Target, a histidine phosphatase family protein from a Megaviridae environmental sample (possibly one domain of it): MKIYILRHEDRTMDGTFFSPLTQSGLDNSIKLIEILTTHKIDTIYSSPFIRTLQTVLPYAKSRKLKINVEHCLSEIQHPHLIPVKSYQIDLPQYIAEQFNYNPNYTSYLNPVNHTYPEDEKCVAARVKCFISKLVKEMTDKDNNILIVTHQIVCNCLLKIATKKSSSINIEYSYNYPKGGLTKIFDTDEWIFEPINWKFIMQ

Starting nanobody: DVQLVESGGGVVQPGGSLRLSCVASGYISRFHLIGWYRQAPGKEREKVAHITSGGRTRYADSAKGRFTISRDESKNTVYLQMNSLRPEDTAAYYCRALDADELTFYWGQGTLVTVSS

Co-folded model of the target and the binder:
């Protein structure tokens, strides 16, 4: 088992549930096809947010992979970014199909059970629960797993992989770039291996 | 607090056999990836084998065909059966386990295996 994490590409400034990728973000999402193909991604988990689905959709379609929508991977549910109703938004089936949803996947976190408002500890807890589930289910499978999410969740996952316990200011702890791909687990080791960060940050 | 206690090390002649045991404090079902590692004098620690909670096993090339890892839930124990031992198998052997709830690896204290003619 190998685990990769991907922060969504460039998005519009509003940052809400429906905040889509910019044109630059869309162009970069197509470029991700080559990189993700090189790493032989077999299974995709994504945040339910439009920008994360848009980021991985070109790759998912190129490989005929369905996207497992996982609410544990959502952006922080705080009123300044996410109005109360947005954490309960389920896409209608005809819209979800356009994002290549896996209809046979049941999210570990039911969206009605989201803590609202969240602080960073709430986010870290749901992310840890999801990763615990993956490890329990997937450890000896030869699957390459991609997790597509937001900066704060990527940073939670990096704290797990690097064994750093500091909870203060999780969102900015790693300067995680938009469109950044990182390997965080390989067979039986937690690792921190940036794949494309140097090419983004040029 | 998690403790892993290895036992079954000792001195054997080449071609001999040993069975190492790793007993977990608490419930071994808590651990989803349990493995054996070894460190010879002056060398880096290396993987020998691992077993998952589902019973799937993986071996290093140096261990394939000679060593067998197994898991006994009723005894809260993971075993490493080592057959056809060679002088190059001389090392301290360590049990390592992944706690899937805490996402933390735990190490045992080690048990010494000496293979000498």
């Amino acid at each position: 088992m190998k685990i990769y994490i991907l922060r969504h590409e460039d998005r519009t400034m509003d940052g809400t549930f429906f905040s889509p990728l910019t044109q630059s973000g869309l162009d970069n999402s197509i470029k991700l096809i080559e990189i993700l193909t090189t790493h032989k991604i077999d299974t995709i988990y994504s945040s339910p947010f439009i920008r994360t689905l848009q980021t991985v959709l070109p790759y998912a379609k190129s490989r005929k992979l369905k996207i497992n929508v996982e609410h544990c991977l959502s952006e922080i549910q705080h009123p300044h970014l996410i109005p109360v109703k947005s954490y309960q938004i389920d896409l209608p089936q005809y819209i979800a199909e356009q994002f290549n949803y896996n209809p046979n996947y049941t999210s570990y976190l039911n969206p009605v059970n989201h803590t609202y408002p969240e602080d960073e500890k709430c986010v870290a807890a749901r992310v840890k629960c999801f990763i615990s589930k993956l490890v329990k289910e997937m450890t000896d499978k030869d699957n390459n797993i991609l997790i597509v999410t937001h900066q704060i969740v990527c940073n939670c996952l990096l704290k797990i992989a690097t064994k750093k316990s500091s909870s203060i200011n999780i969102e900015y702890s790693y300067n995680y770039p938009k469109g950044g791909l990182t390997k965080i687990f390989d067979t039986d080791e937690w690792i921190f291996e940036p794949i494309n960060w140097k090419f983004i940050m040029q | 607090d998690v403790q892993l206690v290895e036992s079954g090390g000792g001195v054997v002649q080449p071609g001999g056999s040993l069975r190492l045991s790793c007993v977990a404090s608490g419930y071994i079902s808590r651990f989803h990836l349990i493995g054996w590692y070894r460190q010879a004098p002056g060398k880096e620690r290396e993987k020998v084998a691992h077993i998952t909670s589902g019973g799937r096993t993986r071996y290093a090339d140096s261990a394939k065909g000679r060593f067998t890892i197994s898991r006994d839930e009723s005894k809260n124990t993971v075993y490493l059966q080592m057959n056809s031992l060679r002088p190059e198998d001389t090392a301290a052997y360590y049990c390592r386990a992944l706690d899937a709830d805490e996402l933390t690896f735990y190490w045992g204290q080690g048990t010494l295996v000496t293979v000498s003619s």

The nanobody sits where a helical surface of the target meets nearby loops. Ile131, Val135, Ile160 and Trp190 form a hydrophobic patch, bordered by Lys128 and Lys136 and by the acidic loop residues Asp140, Asp188 and Glu189. Numbering runs sequentially along each chain, not by an antibody scheme. Every structure and binding effect here is computed, and none has been measured in a lab.

## Two isoleucines in CDR3

The nanobody's Leu103 nestles against the target's hydrophobic patch and hydrogen-bonds through its backbone to Trp190, while its Phe105 rests on Asp188 and Trp190. What does L103I + F105I do?

The modelled interaction gets weaker, and the mutant cannot be placed reliably. Both positions stay hydrophobic, so shape may matter, though either substitution could be responsible.

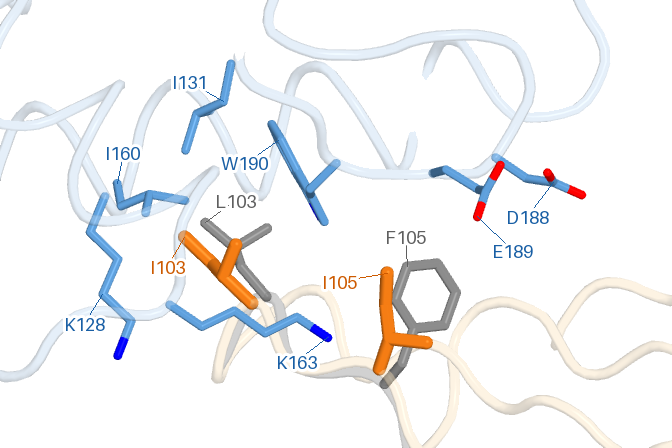
L103I + F105I near Ile131, Ile160 and Trp190, with old side chains in gray, new ones in orange and target residues in blue. Each close-up shows one of several predicted models, with close polar atoms joined by dashes; the text counts only contacts that most of the models share.

## Methionine at 33, serine at 103

The nanobody's Leu33, in CDR1, touches the target's Thr139 and Asp188, and Leu103 covers the hydrophobic patch. How does L33M + L103S fare?

Computed binding goes down, with no trustworthy docking position. Small, polar serine probably leaves the patch poorly covered, but methionine's share is unknown.

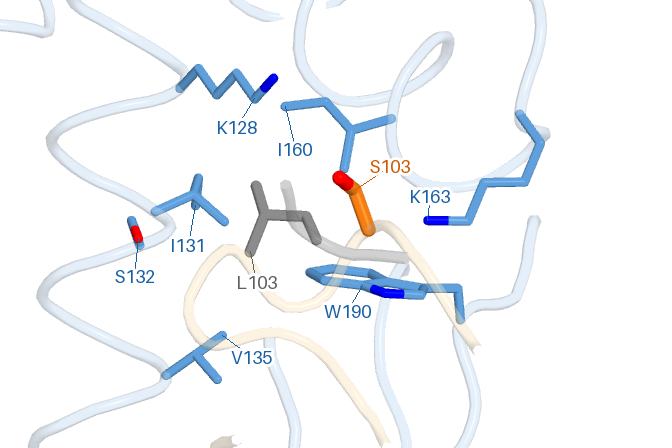
L103S, overlaid on the earlier design's pose, near Ile131, Val135 and Trp190.

## Histidine at 52, glutamine at 103

In CDR2, Thr52 leans on the target's Thr139 and hydrogen-bonds to Asp140. What if it changes along with the patch-covering Leu103, in T52H + L103Q?

The pair is predicted to weaken binding, and the mutant's position is uncertain. Glutamine may bring an unwelcome amide to a greasy surface, or histidine may crowd the threonine's spot.

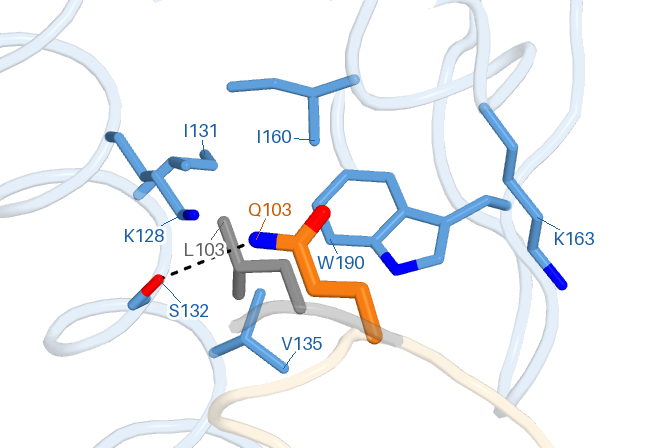
L103Q beside the target's Ile131, Val135, Ile160 and Trp190.

## Tyrosine at 105

The nanobody's Phe105 lies against the target's Asp188 and Trp190. What comes of adding a hydroxyl with F105Y?

The modelled interaction gets stronger, making this the best design so far. Tyr105 still packs on Trp190 and adds hydrogen bonds to the backbone of Asp188 and Trp190, although Thr52 stops packing on Thr139. A ring that can also make polar contacts seems well suited to this loop.

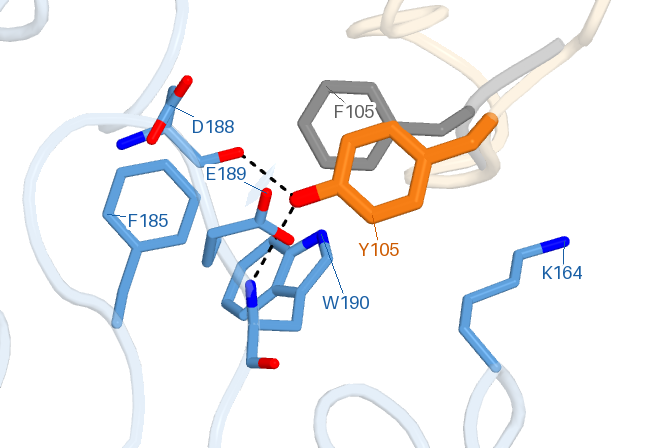
F105Y beside the target's Asp188, Glu189 and Trp190.

## Tyrosine at 98, aspartate at 102

In the nanobody's CDR3, Leu98 touches the target's Phe185, and Glu102 forms a salt bridge with Lys128. What about L98Y + E102D?

Computed binding falls sharply, and no convincing complex emerges. Tyrosine may be too bulky, or the shorter aspartate may struggle to reach the lysine.

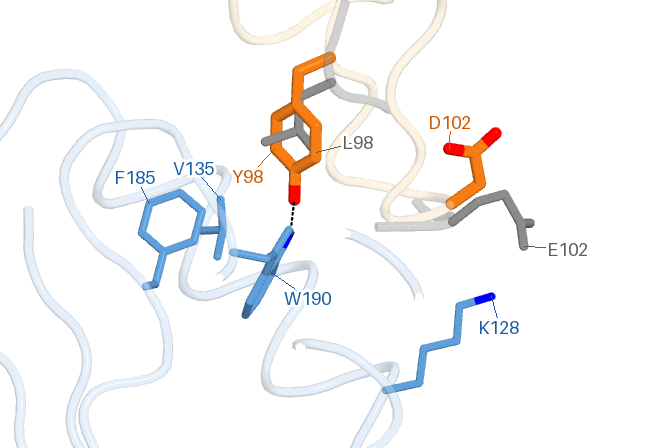
L98Y + E102D near the target's Lys128, Phe185 and Trp190.

## Glutamine at 58, tyrosine at 103

The nanobody's Arg58 pairs with the target's Asp142 and touches Thr187, while Leu103 now meets Ile131, Ser132, Ile160 and Trp190. Where does R58Q + L103Y lead?

It is predicted to diminish binding greatly, leaving the arrangement unresolved. Tyrosine could be too large for the leucine's space, though the simultaneous loss of arginine's charge clouds that reading.

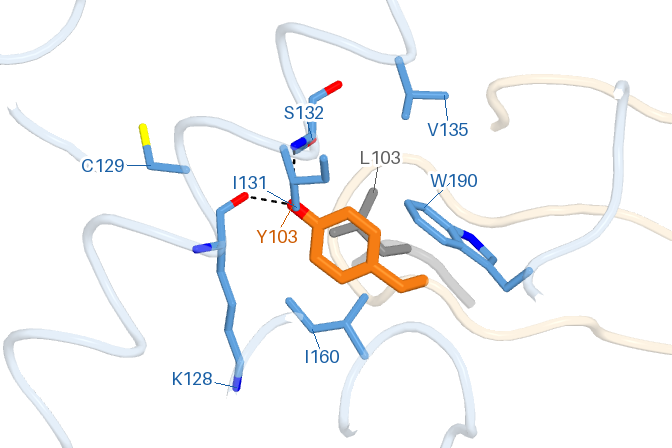
L103Y among the target's Ile131, Ser132, Ile160 and Trp190.

## Tryptophan at 105

The nanobody's Tyr105 packs on the target's Trp190 and hydrogen-bonds to the backbone there and at Asp188. What does a larger ring, Y105W, do?

The modelled interaction gets much weaker, with no dependable placement. This substitution acts alone, so being aromatic is evidently not enough. The double ring likely fits poorly, and it lacks tyrosine's hydroxyl.

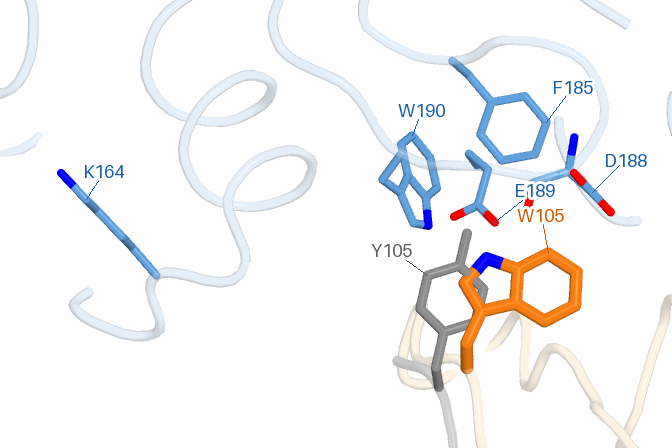
Y105W beside the target's Phe185, Asp188 and Trp190.

## Threonine at 53, asparagine at 58

The nanobody's Ser53 has no lasting contact with the target, whereas Arg58 has its salt bridge to Asp142 and rests on Thr187. How does S53T + R58N compare?

Computed binding goes up, and both substitutions are carried forward. Thr53 only grazes Asp140 and Asn58 only grazes Thr187. The salt bridge is gone, as is a hydrogen bond from the nanobody's Tyr37 to Glu189. The contacts don't explain the gain, but they suggest Arg58 is dispensable.

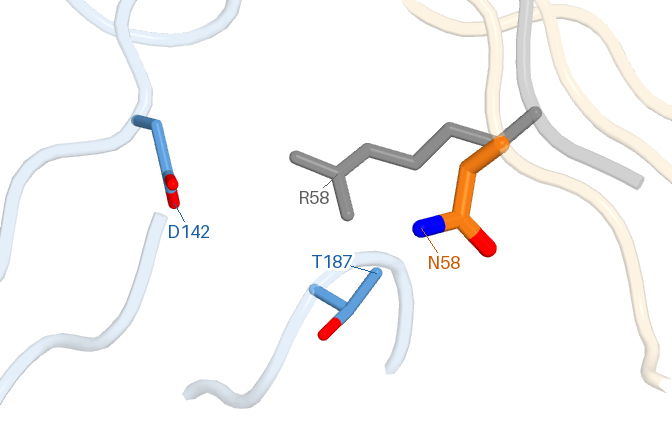
R58N near the target's Asp142 and Thr187.

## Phenylalanine at 32, isoleucine at 103

His32, in CDR1, touches the target's Lys136, and Leu103 sits on Ile131, Ser132, Ile160 and Trp190. What happens with H32F + L103I?

This mutant is predicted to boost binding and becomes the best design so far. Phe32 packs against Val135, Thr139, Phe185 and Trp190, while Ile103 keeps the leucine's neighbors. Elsewhere, the nanobody's Arg56 gains a salt bridge to Asp142, and Tyr105 trades its hydrogen bond to Asp188 for one to Glu189. The ring's wider hydrophobic contact is a plausible cause, though the two substitutions are not separated here.

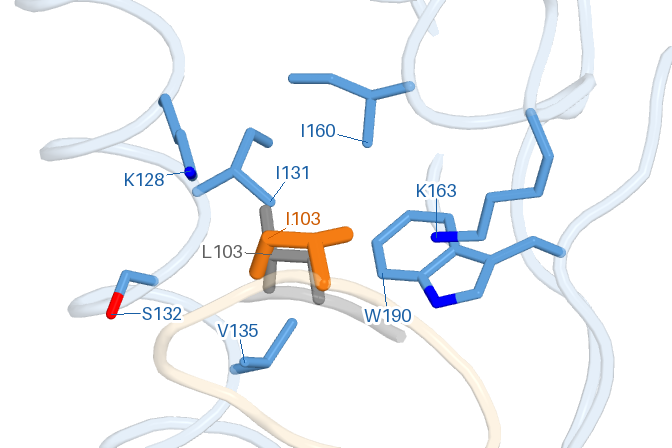
L103I against the target's Ile131, Ser132, Ile160 and Trp190.

## Serine at 52, isoleucine at 102

The nanobody's Thr52 contacts the target's Thr139 and Asp140, and Glu102 pairs with Lys128. What is the effect of T52S + E102I?

Computed binding drops steeply, and the model settles on no clear complex. Isoleucine cannot form the salt bridge, and serine lacks a methyl group that may help with packing. Either loss could matter.

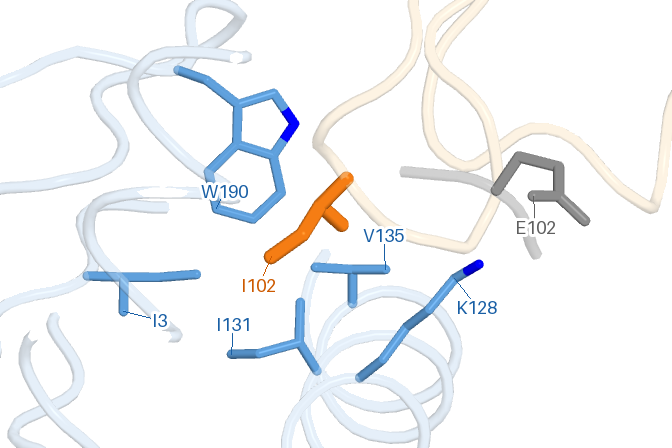
E102I, overlaid on the earlier design's pose, near Lys128, Ile131 and Trp190.

## Asparagine at 32, phenylalanine at 98

The nanobody's Phe32 spans the target's Val135, Thr139, Phe185 and Trp190, and Leu98 also touches Phe185. What if F32N + L98F removes one ring and adds another?

The modelled interaction becomes far weaker, and the docking is unreliable. Asparagine probably cannot replace the ring's packing, and phenylalanine may be oversized at 98.

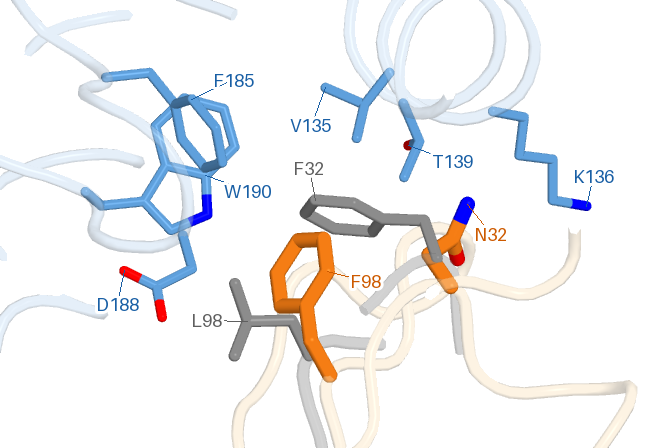
F32N + L98F near the target's Val135, Thr139, Phe185 and Trp190.

## Proline at 53, leucine at 103

The nanobody's Thr53 brushes the target's Asp140, and Ile103 packs on Ile131, Ser132, Ile160 and Trp190. How does T53P + I103L turn out?

It is predicted to strengthen binding, so both substitutions stay. Leu103 lets go of Ser132 but regains the backbone hydrogen bond to Trp190, and Leu33 now reaches Phe185. Pro53 just skims Thr139 and Asp140. Leucine may seat CDR3 better, and proline may stiffen CDR2, but neither can claim the gain alone.

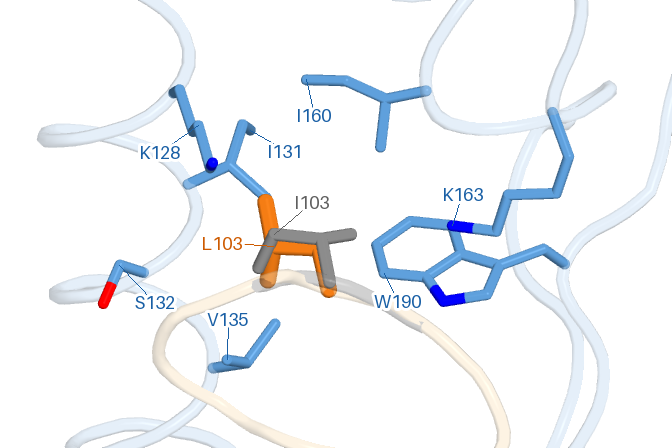
I103L against the target's Ile131, Ile160 and Trp190.

## Histidine at 32, arginine at 54

The nanobody's Phe32 now touches the target's Met1 as well as Val135, Thr139, Phe185 and Trp190. Gly54 hydrogen-bonds through its backbone to Asp140. What does F32H + G54R bring?

Computed binding goes down. His32 hydrogen-bonds to Thr139 and the backbone of Val135 and touches Lys136, but leaves Met1, Phe185 and Trp190. Arg54 keeps the backbone bond and packs on Asp140 without a salt bridge. The new polar contacts probably do not repay the lost hydrophobic packing, though replacing glycine may also cost something.

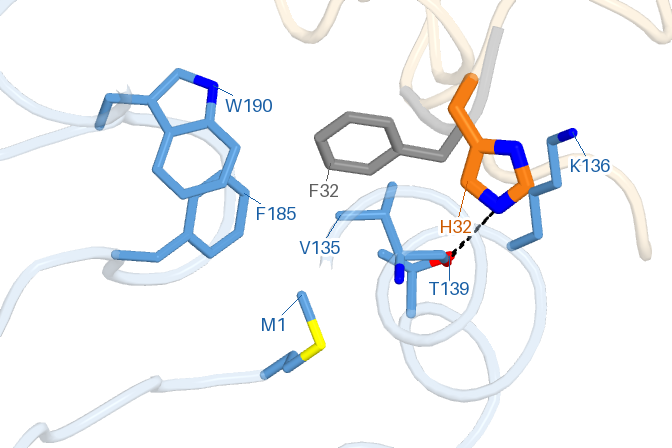
F32H near the target's Val135, Lys136, Thr139 and Phe185.

## Leucine at 96

The nanobody's Arg96 forms salt bridges with the target's Asp188 and Glu189 and hydrogen-bonds to the Asp188 backbone. What does R96L do here?

On its own, it is predicted to weaken binding severely. Leu96 hardly reaches Asp188, and the contacts from Leu33 to Phe185 and from Tyr105 to Glu189 also vanish. The acidic loop appears to need a long, positive partner here.

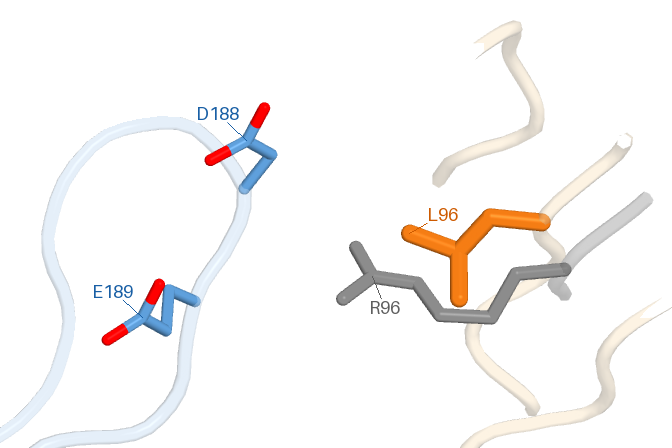
R96L beside the target's Asp188 and Glu189.

## Isoleucine at 98, glycine at 103

The nanobody's Leu98 rests on the target's Phe185, and Leu103 on Ile131, Ile160 and Trp190. What follows from L98I + L103G?

The modelled interaction gets much weaker, with no credible binding position. Glycine offers the patch no side chain and may loosen the loop, likely a greater disturbance than isoleucine's change in branching.

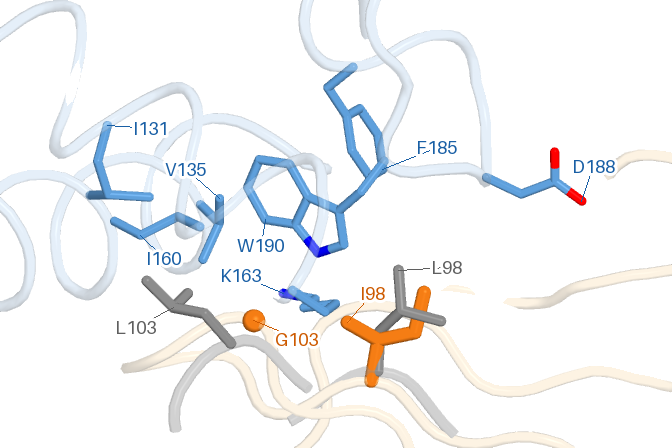
L98I + L103G, overlaid on the earlier design's pose, near Ile131, Phe185 and Trp190.

## Asparagine at 32, isoleucine at 103

The nanobody's Phe32 and Leu103 both touch the target's Trp190, the first also meeting Val135 and Phe185, the second Ile131 and Ile160. How does F32N + L103I fare?

Computed binding plunges. Asn32 makes no stable contact. Ile103 still touches Ile160 and Trp190 but shifts from Ile131 toward Lys128 and Ser132, and its backbone bonds to Lys164 instead of Trp190. Since isoleucine was tolerated alongside Phe32, losing the ring is the likelier cause.

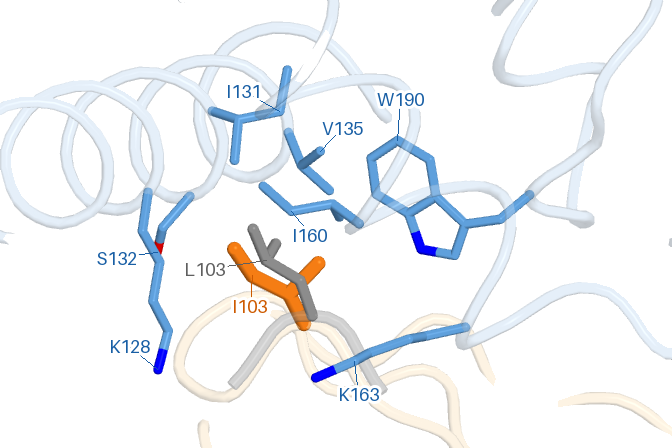
L103I near the target's Lys128, Ser132, Ile160 and Trp190.

## Isoleucine at 105

The nanobody's Tyr105 packs on the target's Trp190 and hydrogen-bonds to its backbone and to Glu189. What does Y105I change?

The substitution is predicted to diminish binding. Ile105 still touches Trp190 but makes neither hydrogen bond. Although Tyr37 picks up Glu189, Arg96 loses its salt bridge to Asp188 and Leu103 its packing on Trp190. Tyrosine seems to help hold its neighbors in place.

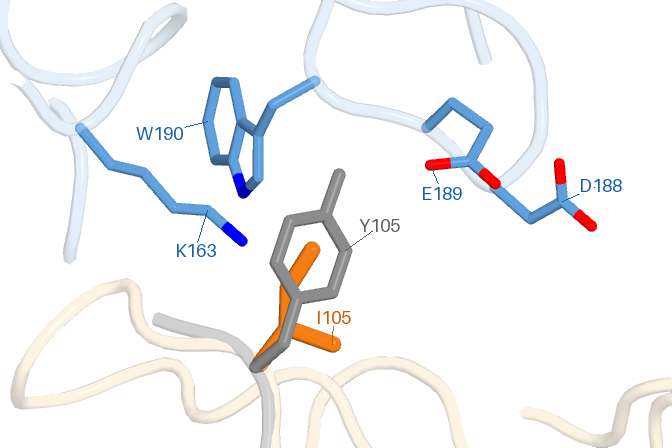
Y105I beside the target's Asp188, Glu189 and Trp190.

## What this target wants

The best design overall is the T53P + I103L mutant, which differs from the start by H32F + S53P + R58N + F105Y. Its computed binding is far stronger than the starting nanobody's, and its interface is modelled with confidence.

Its sequence: DVQLVESGGGVVQPGGSLRLSCVASGYISRFFLIGWYRQAPGKEREKVAHITPGGRTNYADSAKGRFTISRDESKNTVYLQMNSLRPEDTAAYYCRALDADELTYYWGQGTLVTVSS

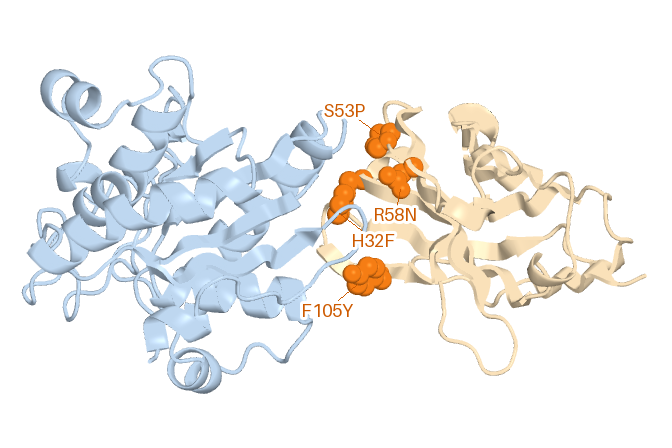
The final complex, with the target in pale blue, the nanobody in pale orange and side chains that differ from the start as orange spheres.

The predictions favor a hydrophobic core around the target's Trp190: phenylalanine at nanobody position 32, reaching Val135 and Phe185, and leucine at 103, covering Ile131 and Ile160. Isoleucine can serve at 103. At the core's edge, they prefer tyrosine at 105, for both packing and hydrogen bonds, and arginine at 96, facing Asp188 and Glu189. Single substitutions give the clearest evidence for those last two.

Leu98 on Phe185, Glu102 opposite Lys128 and Thr52 beside Asp140 look worth keeping, though they were changed only in pairs. Positions 53 and 58 make little contact and seem more forgiving. The predictions argue against tryptophan or isoleucine at 105 and leucine at 96 and, less directly, against polar residues at 32 and tiny, polar or bulky ones at 103.